The binder covered a mostly helical surface of the target, a DUF433 domain-containing protein from an Acidobacteriota bacterium. This surface mixed acidic and hydrophobic side chains, with loops and short strands at one edge. The binder was a nanobody, numbered here sequentially along its chain. Nothing was measured in the laboratory: all structures and outcomes were computed.

Target: MVMNFEHQYIEYRDSGYWIKEKRVSLDSVVYQWRDGLSPETIRECYPVLSLKEIYGAISFYLDHQSEIDEYLQQAEVEEIEIRQRIRDLYPEAARRIDELRHTAKLRTR

Starting nanobody: QVQLQESGGGLVQAGGSLRLSCAVSGITFSLAVMYWYRQAPGKQRELVAIITKHGETYYADSAKGRFTISRDNTKNTVYLQMDNLKPEDTAVYYCNAFHRGTHYWGQGTQVTVSS

## Design 1: Y58W

Y58W yielded a binder predicted to grip the target less firmly than the starting design. Tyr58, in CDR2, had rested on the target's Ile86 and Ile97. Tryptophan offers a larger hydrophobic face, but the variant could not be placed reliably, leaving the loss unexplained.

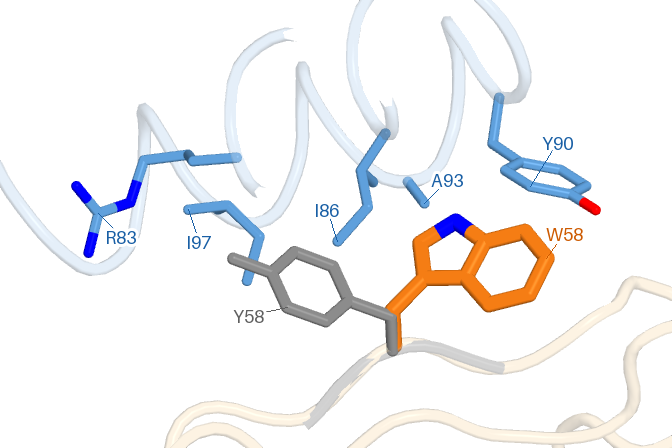
Y58W overlaid on the earlier pose near target Ile86 and Ile97, with the old side chain gray, the new one orange and target residues blue. Each close-up shows one of several predicted models, with close polar atoms joined by dashes; only those that persist from model to model count as bonds in the text.

## Design 2: Y35M, Y58W, R100T

With Y35M, Y58W and R100T, the predicted interaction gained strength over the starting design. In CDR1, Met35 packed against target Ile82, which tyrosine had only grazed. Trp58 touched Ile97 but not Ile86, and Thr100 in CDR3 kept the backbone hydrogen bond to target Glu78. The binder's Val33 also reached Glu79, and its Glu56 no longer lay close to that like charge.

Since Y58W alone had hurt, the gain presumably required one or both of the other mutations. All three were carried forward.

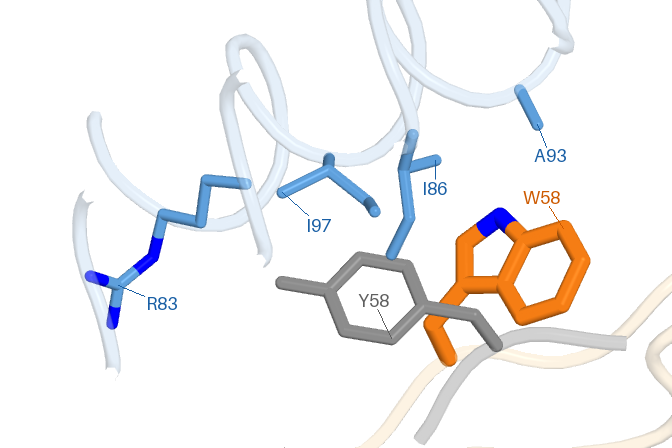
Y58W with target Arg83, Ile86, Ala93 and Ile97.

## Design 3: L31R

In the L31R variant, the modelled bond with the target was weaker than in the best design so far. Leu31, in CDR1, had nestled among the target's Asp27, Tyr71, Leu72 and Ala75. Arginine might pair with Asp27, but its length and charge probably suited this largely nonpolar site poorly. No dependable pose emerged.

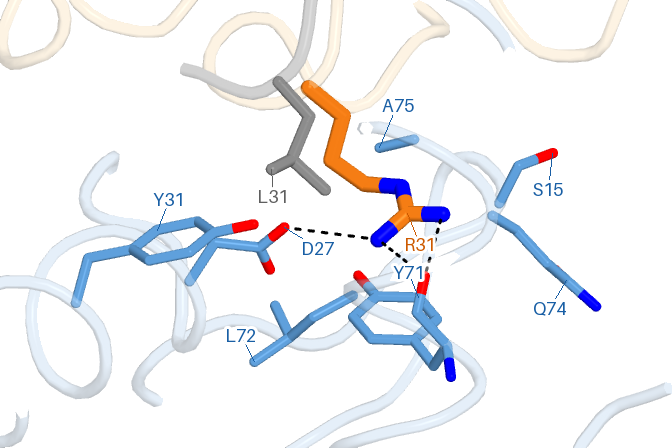
L31R with target Asp27, Tyr71, Leu72 and Ala75.

## Design 4: K53N, H99N, H103Q

K53N, H99N and H103Q yielded a far looser predicted grip than the best design so far. Lys53, in CDR2, had lain along target Ala75, Glu76 and Glu79, forming a salt bridge with Glu76. In CDR3, His99 had made little contact, while His103 had hydrogen-bonded to target Arg85. Shorter asparagine may have sacrificed the reach of Lys53, but the pose was uncertain and no mutation could be singled out.

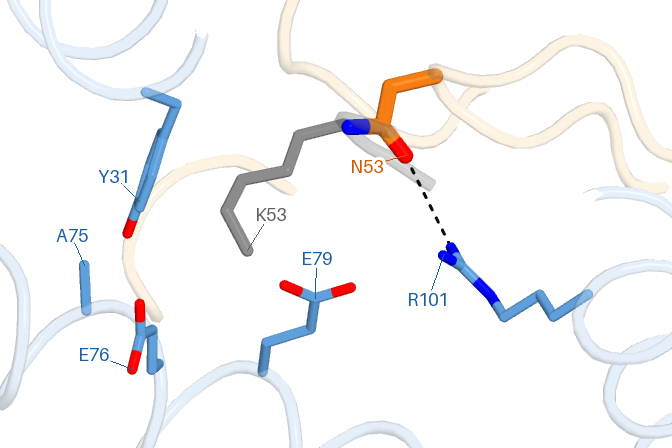
K53N with target Tyr31, Ala75, Glu76 and Glu79.

## Design 5: L31M

The computed interaction of the L31M variant lost much strength against the best design so far. Methionine is hydrophobic like leucine, but unbranched and more flexible. Although its placement was unresolved, the result suggested that shape mattered beside target Tyr71, Leu72 and Ala75.

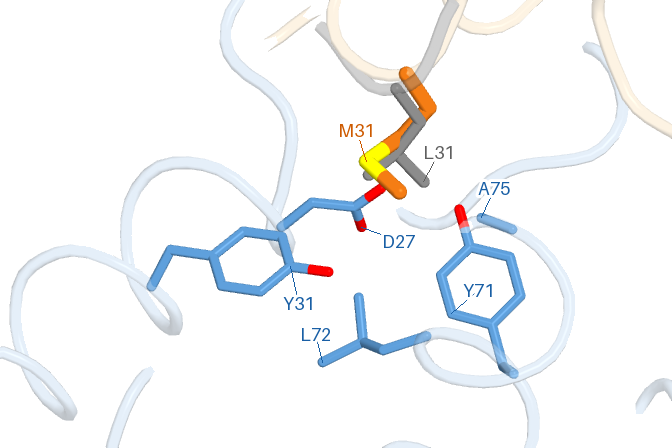
L31M with target Asp27, Tyr71, Leu72 and Ala75.

## Design 6: S30D

In the S30D variant, the predicted bond was far weaker than in the best design so far. Ser30, in CDR1, had hydrogen-bonded to the target's Ser25 and Asp27. Aspartate lacks the hydroxyl donor and would probably repel Asp27, though no trustworthy structure showed this.

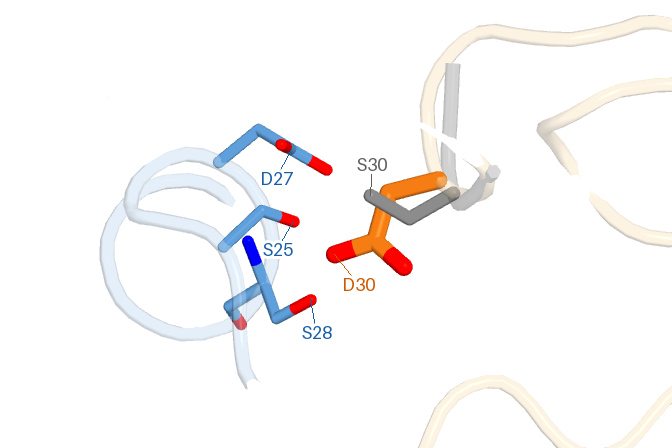
S30D overlaid on the earlier pose near target Ser25, Asp27 and Ser28.

## Design 7: S30G

S30G yielded a binder expected to hold the target less firmly than the best design so far. Its position on the target was unclear, but glycine has no side chain to bond with Ser25 or Asp27. The milder loss than with aspartate was consistent with removing the hydroxyl without adding repulsion.

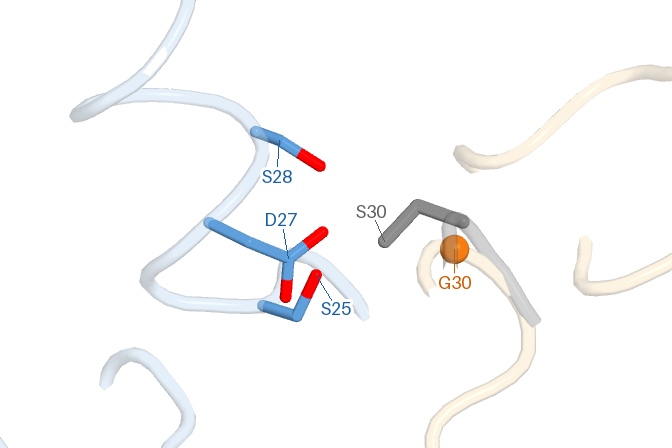
S30G with target Ser25, Asp27 and Ser28.

## Design 8: S30R, V33K, W58Y

With S30R, V33K and W58Y, the modelled interaction fell far below that of the best design so far. Arginine replaced the small Ser30 hydroxyl, lysine introduced charge where CDR1's Val33 had packed on target Glu79 and Ile82, and tyrosine returned to the position facing Ile97. Crowding in CDR1 was plausible, but without a credible pose the cause stayed open.

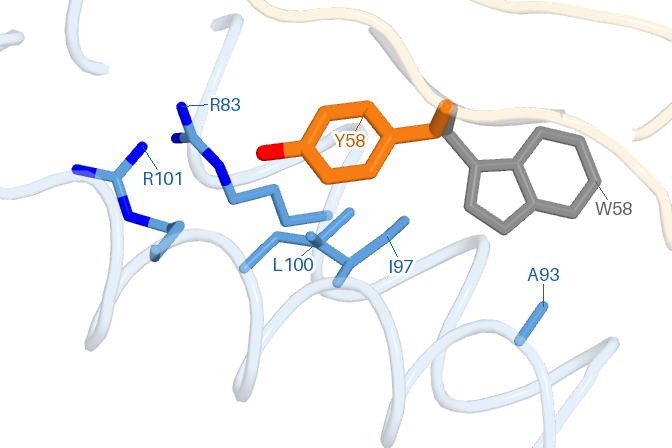
W58Y overlaid on the earlier pose near target Arg83, Ala93 and Ile97.

## Design 9: I27L, T28L, L31I

In the variant with I27L, T28L and L31I, all in CDR1, the computed bond was much weaker than in the best design so far. Ile27 had only brushed the target, whereas Thr28 had hydrogen-bonded to the backbone of target Asp14 and leaned on Trp18. Leucine removed that hydroxyl, and isoleucine shifted the branch point at position 31. Either could have mattered, but no reliable complex was obtained.

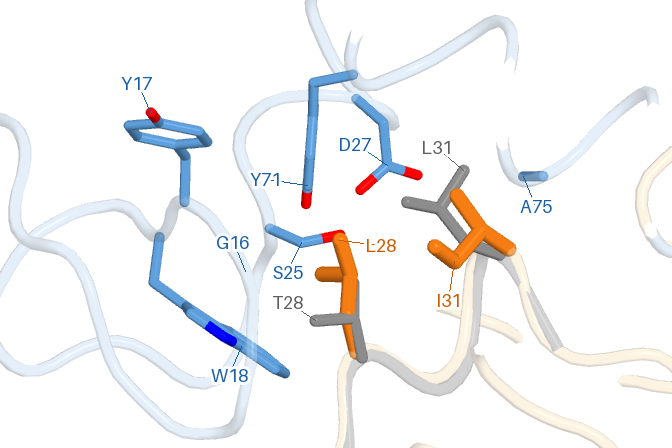
T28L and L31I overlaid on the earlier pose near target Trp18, Asp27, Tyr71 and Ala75.

## Design 10: G26V, L31E, F98H

G26V, L31E and F98H yielded a far weaker predicted hold than the best design so far. Gly26, in CDR1, had scarcely met target Asp14, while Phe98 in CDR3 had covered target Glu78 and Ile82. Glutamate at 31 would bring negative charge beside target Asp27, and histidine would make the ring at 98 smaller and more polar. The pose was undetermined and the effects inseparable.

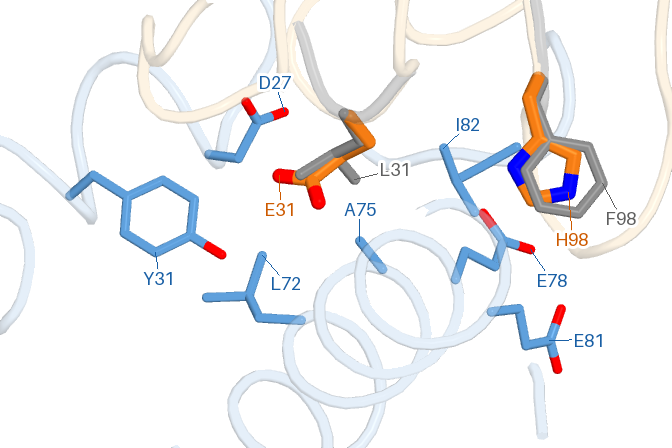
L31E and F98H overlaid on the earlier pose near target Asp27, Leu72, Glu78 and Ile82.

## Design 11: K53F

The predicted interaction of the K53F variant gained strength over the best design so far. Phe53 retained packing on target Ala75, Glu76 and Glu79 and added Tyr31. The salt bridge to Glu76 and a backbone hydrogen bond to Glu79 disappeared, as did a hydrogen bond from the binder's Asn76 to the target's Arg23 backbone. Aromatic packing apparently outweighed these losses, and K53F was carried forward.

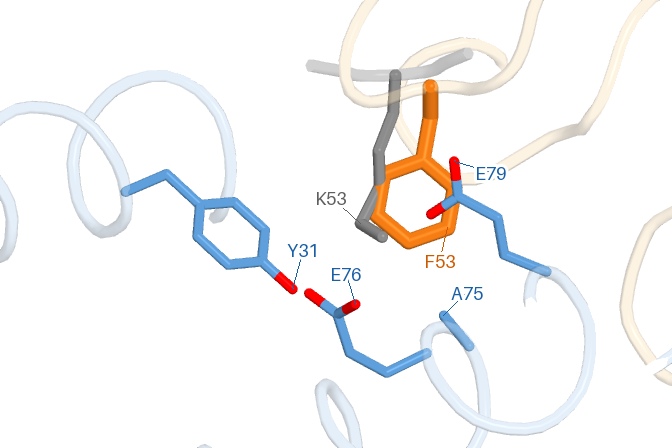
K53F with target Tyr31, Ala75, Glu76 and Glu79.

## Design 12: W58H

In the W58H variant, the modelled bond was about as strong as in the best design so far. Trp58 had by then been touching target Ile86 and Ile97; histidine kept Ile97 and exchanged Ile86 for Ala93. The binder's Phe53 gained a backbone hydrogen bond to Glu79, while its His54 lost contact with target Tyr31. A smaller ring seemed sufficient here, but Trp58 was retained.

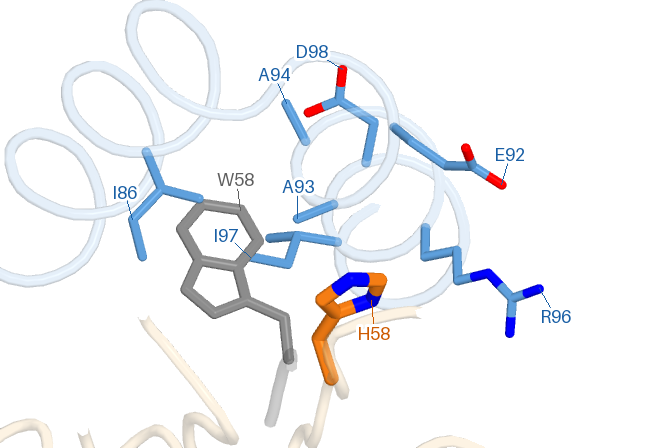
W58H with target Ile86, Ala93 and Ile97.

## Design 13: L31T

L31T yielded a binder predicted to grip far less firmly than the best design so far. Thr31 hydrogen-bonded to target Asp27 and touched Tyr31 and Ala75, but no longer reached Tyr71 or Leu72. The binder's Ser30 gained a hydrogen bond to target Ser28, and its Thr28 traded hydrogen bonds with the Asp14 and Gly16 backbone for contacts with Ser25 and Asp27. The new polar contacts apparently could not make up for leucine's fit and the original anchoring of CDR1.

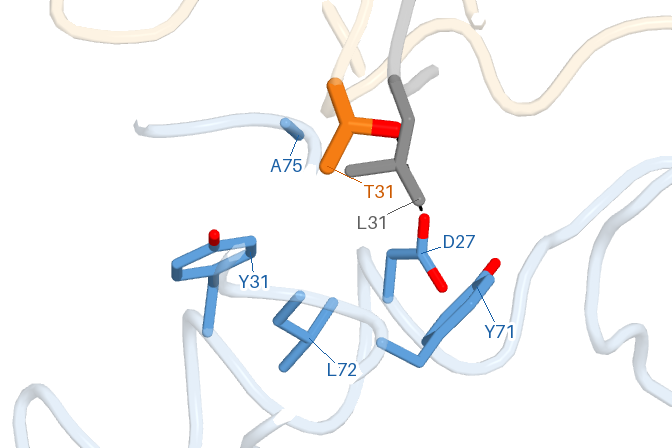
L31T with target Asp27, Tyr31, Tyr71, Leu72 and Ala75.

## Design 14: E56D, H99T, G101R

With E56D, H99T and G101R, the computed interaction lost considerable strength against the best design so far. Glu56, in CDR2, had formed a salt bridge with target Arg83 and a hydrogen bond with His102. His99 had been marginal, and the backbone of the binder's Gly101 had bonded to target Glu78. Aspartate may have fallen short, or arginine strained CDR3; the poorly defined pose could not settle this.

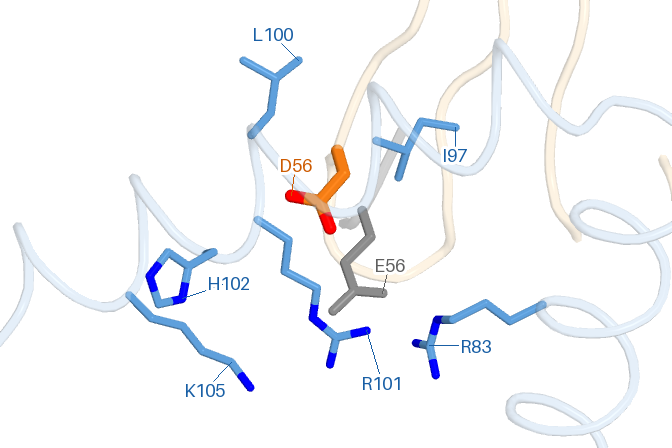
E56D with target Arg83, Arg101 and His102.

## Design 15: I27L

In the I27L variant, the predicted bond was about as strong as in the best design so far. Both side chains only skimmed target Asp14 and Trp18, which suggested that the loss in design 9 came mainly from its other mutations. Ile27 was retained.

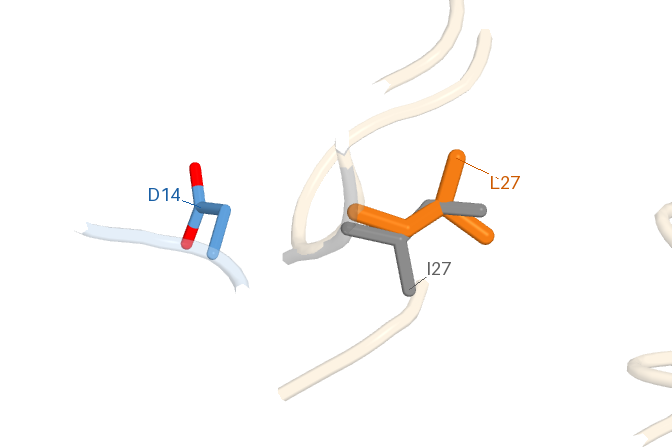
I27L with target Asp14.

## Design 16: T52F

T52F yielded a binder predicted to grip more firmly than the best design so far. Thr52, in CDR2, had touched and hydrogen-bonded to target Glu79. Phenylalanine gave up that bond but spread across Glu79, Ile82 and Arg83, while the backbones of the binder's Phe53 and His54 gained hydrogen bonds to Glu79. The ring probably buried more of the helix without leaving the carboxylate unpaired. T52F was kept.

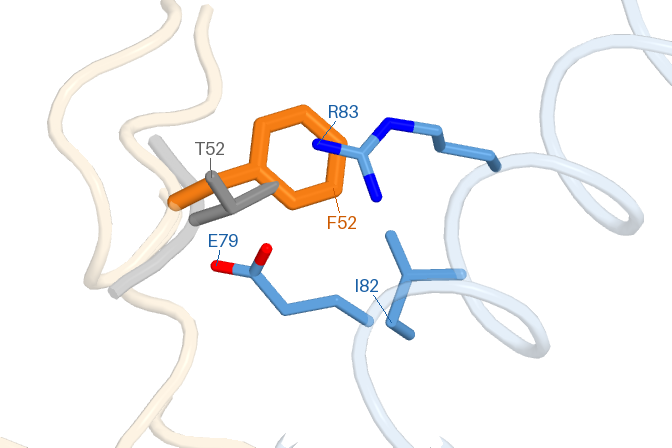
T52F with target Glu79, Ile82 and Arg83.

## The overall best design

Design 16 was the best overall. It carried Y35M, T52F, K53F, Y58W and R100T, had a confidently modelled interface, and was predicted to bind far more strongly than the starting nanobody.

Final nanobody: QVQLQESGGGLVQAGGSLRLSCAVSGITFSLAVMMWYRQAPGKQRELVAIIFFHGETWYADSAKGRFTISRDNTKNTVYLQMDNLKPEDTAVYYCNAFHTGTHYWGQGTQVTVSS

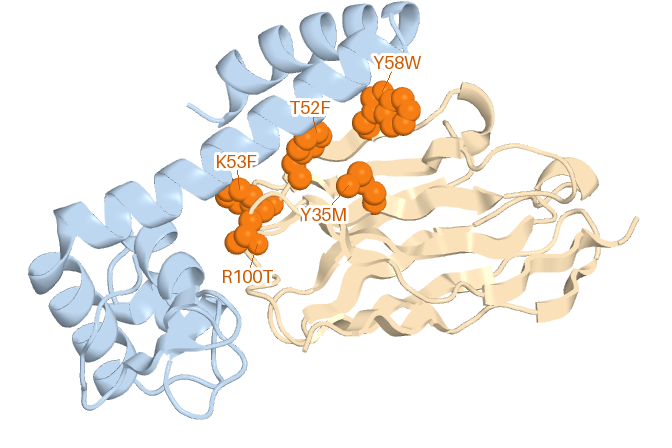
The final complex, with the target pale blue, the binder pale orange and side chains that differ from the start as orange spheres.

## What the predictions favored

In CDR1, the predictions favored leucine at 31, against target Tyr71, Leu72 and Ala75, and serine at 30, bonded to target Ser25 and Asp27. In CDR2, they favored phenylalanine at 52 and 53, covering target Tyr31 and the helix from Ala75 to Arg83 despite its acidic residues. Position 58, facing target Ile97, accepted tryptophan or histidine, although tryptophan's effect depended on the accompanying mutations.

The binder's Thr28 hydroxyl, nonpolar Val33 and Phe98, Glu56 salt bridge and CDR3 backbone bonds to target Glu78 also supported the modelled interface, but none was tested alone. The clearest changes to avoid were removing or charging the side chain at 30, and replacing Leu31, even with another hydrophobic residue.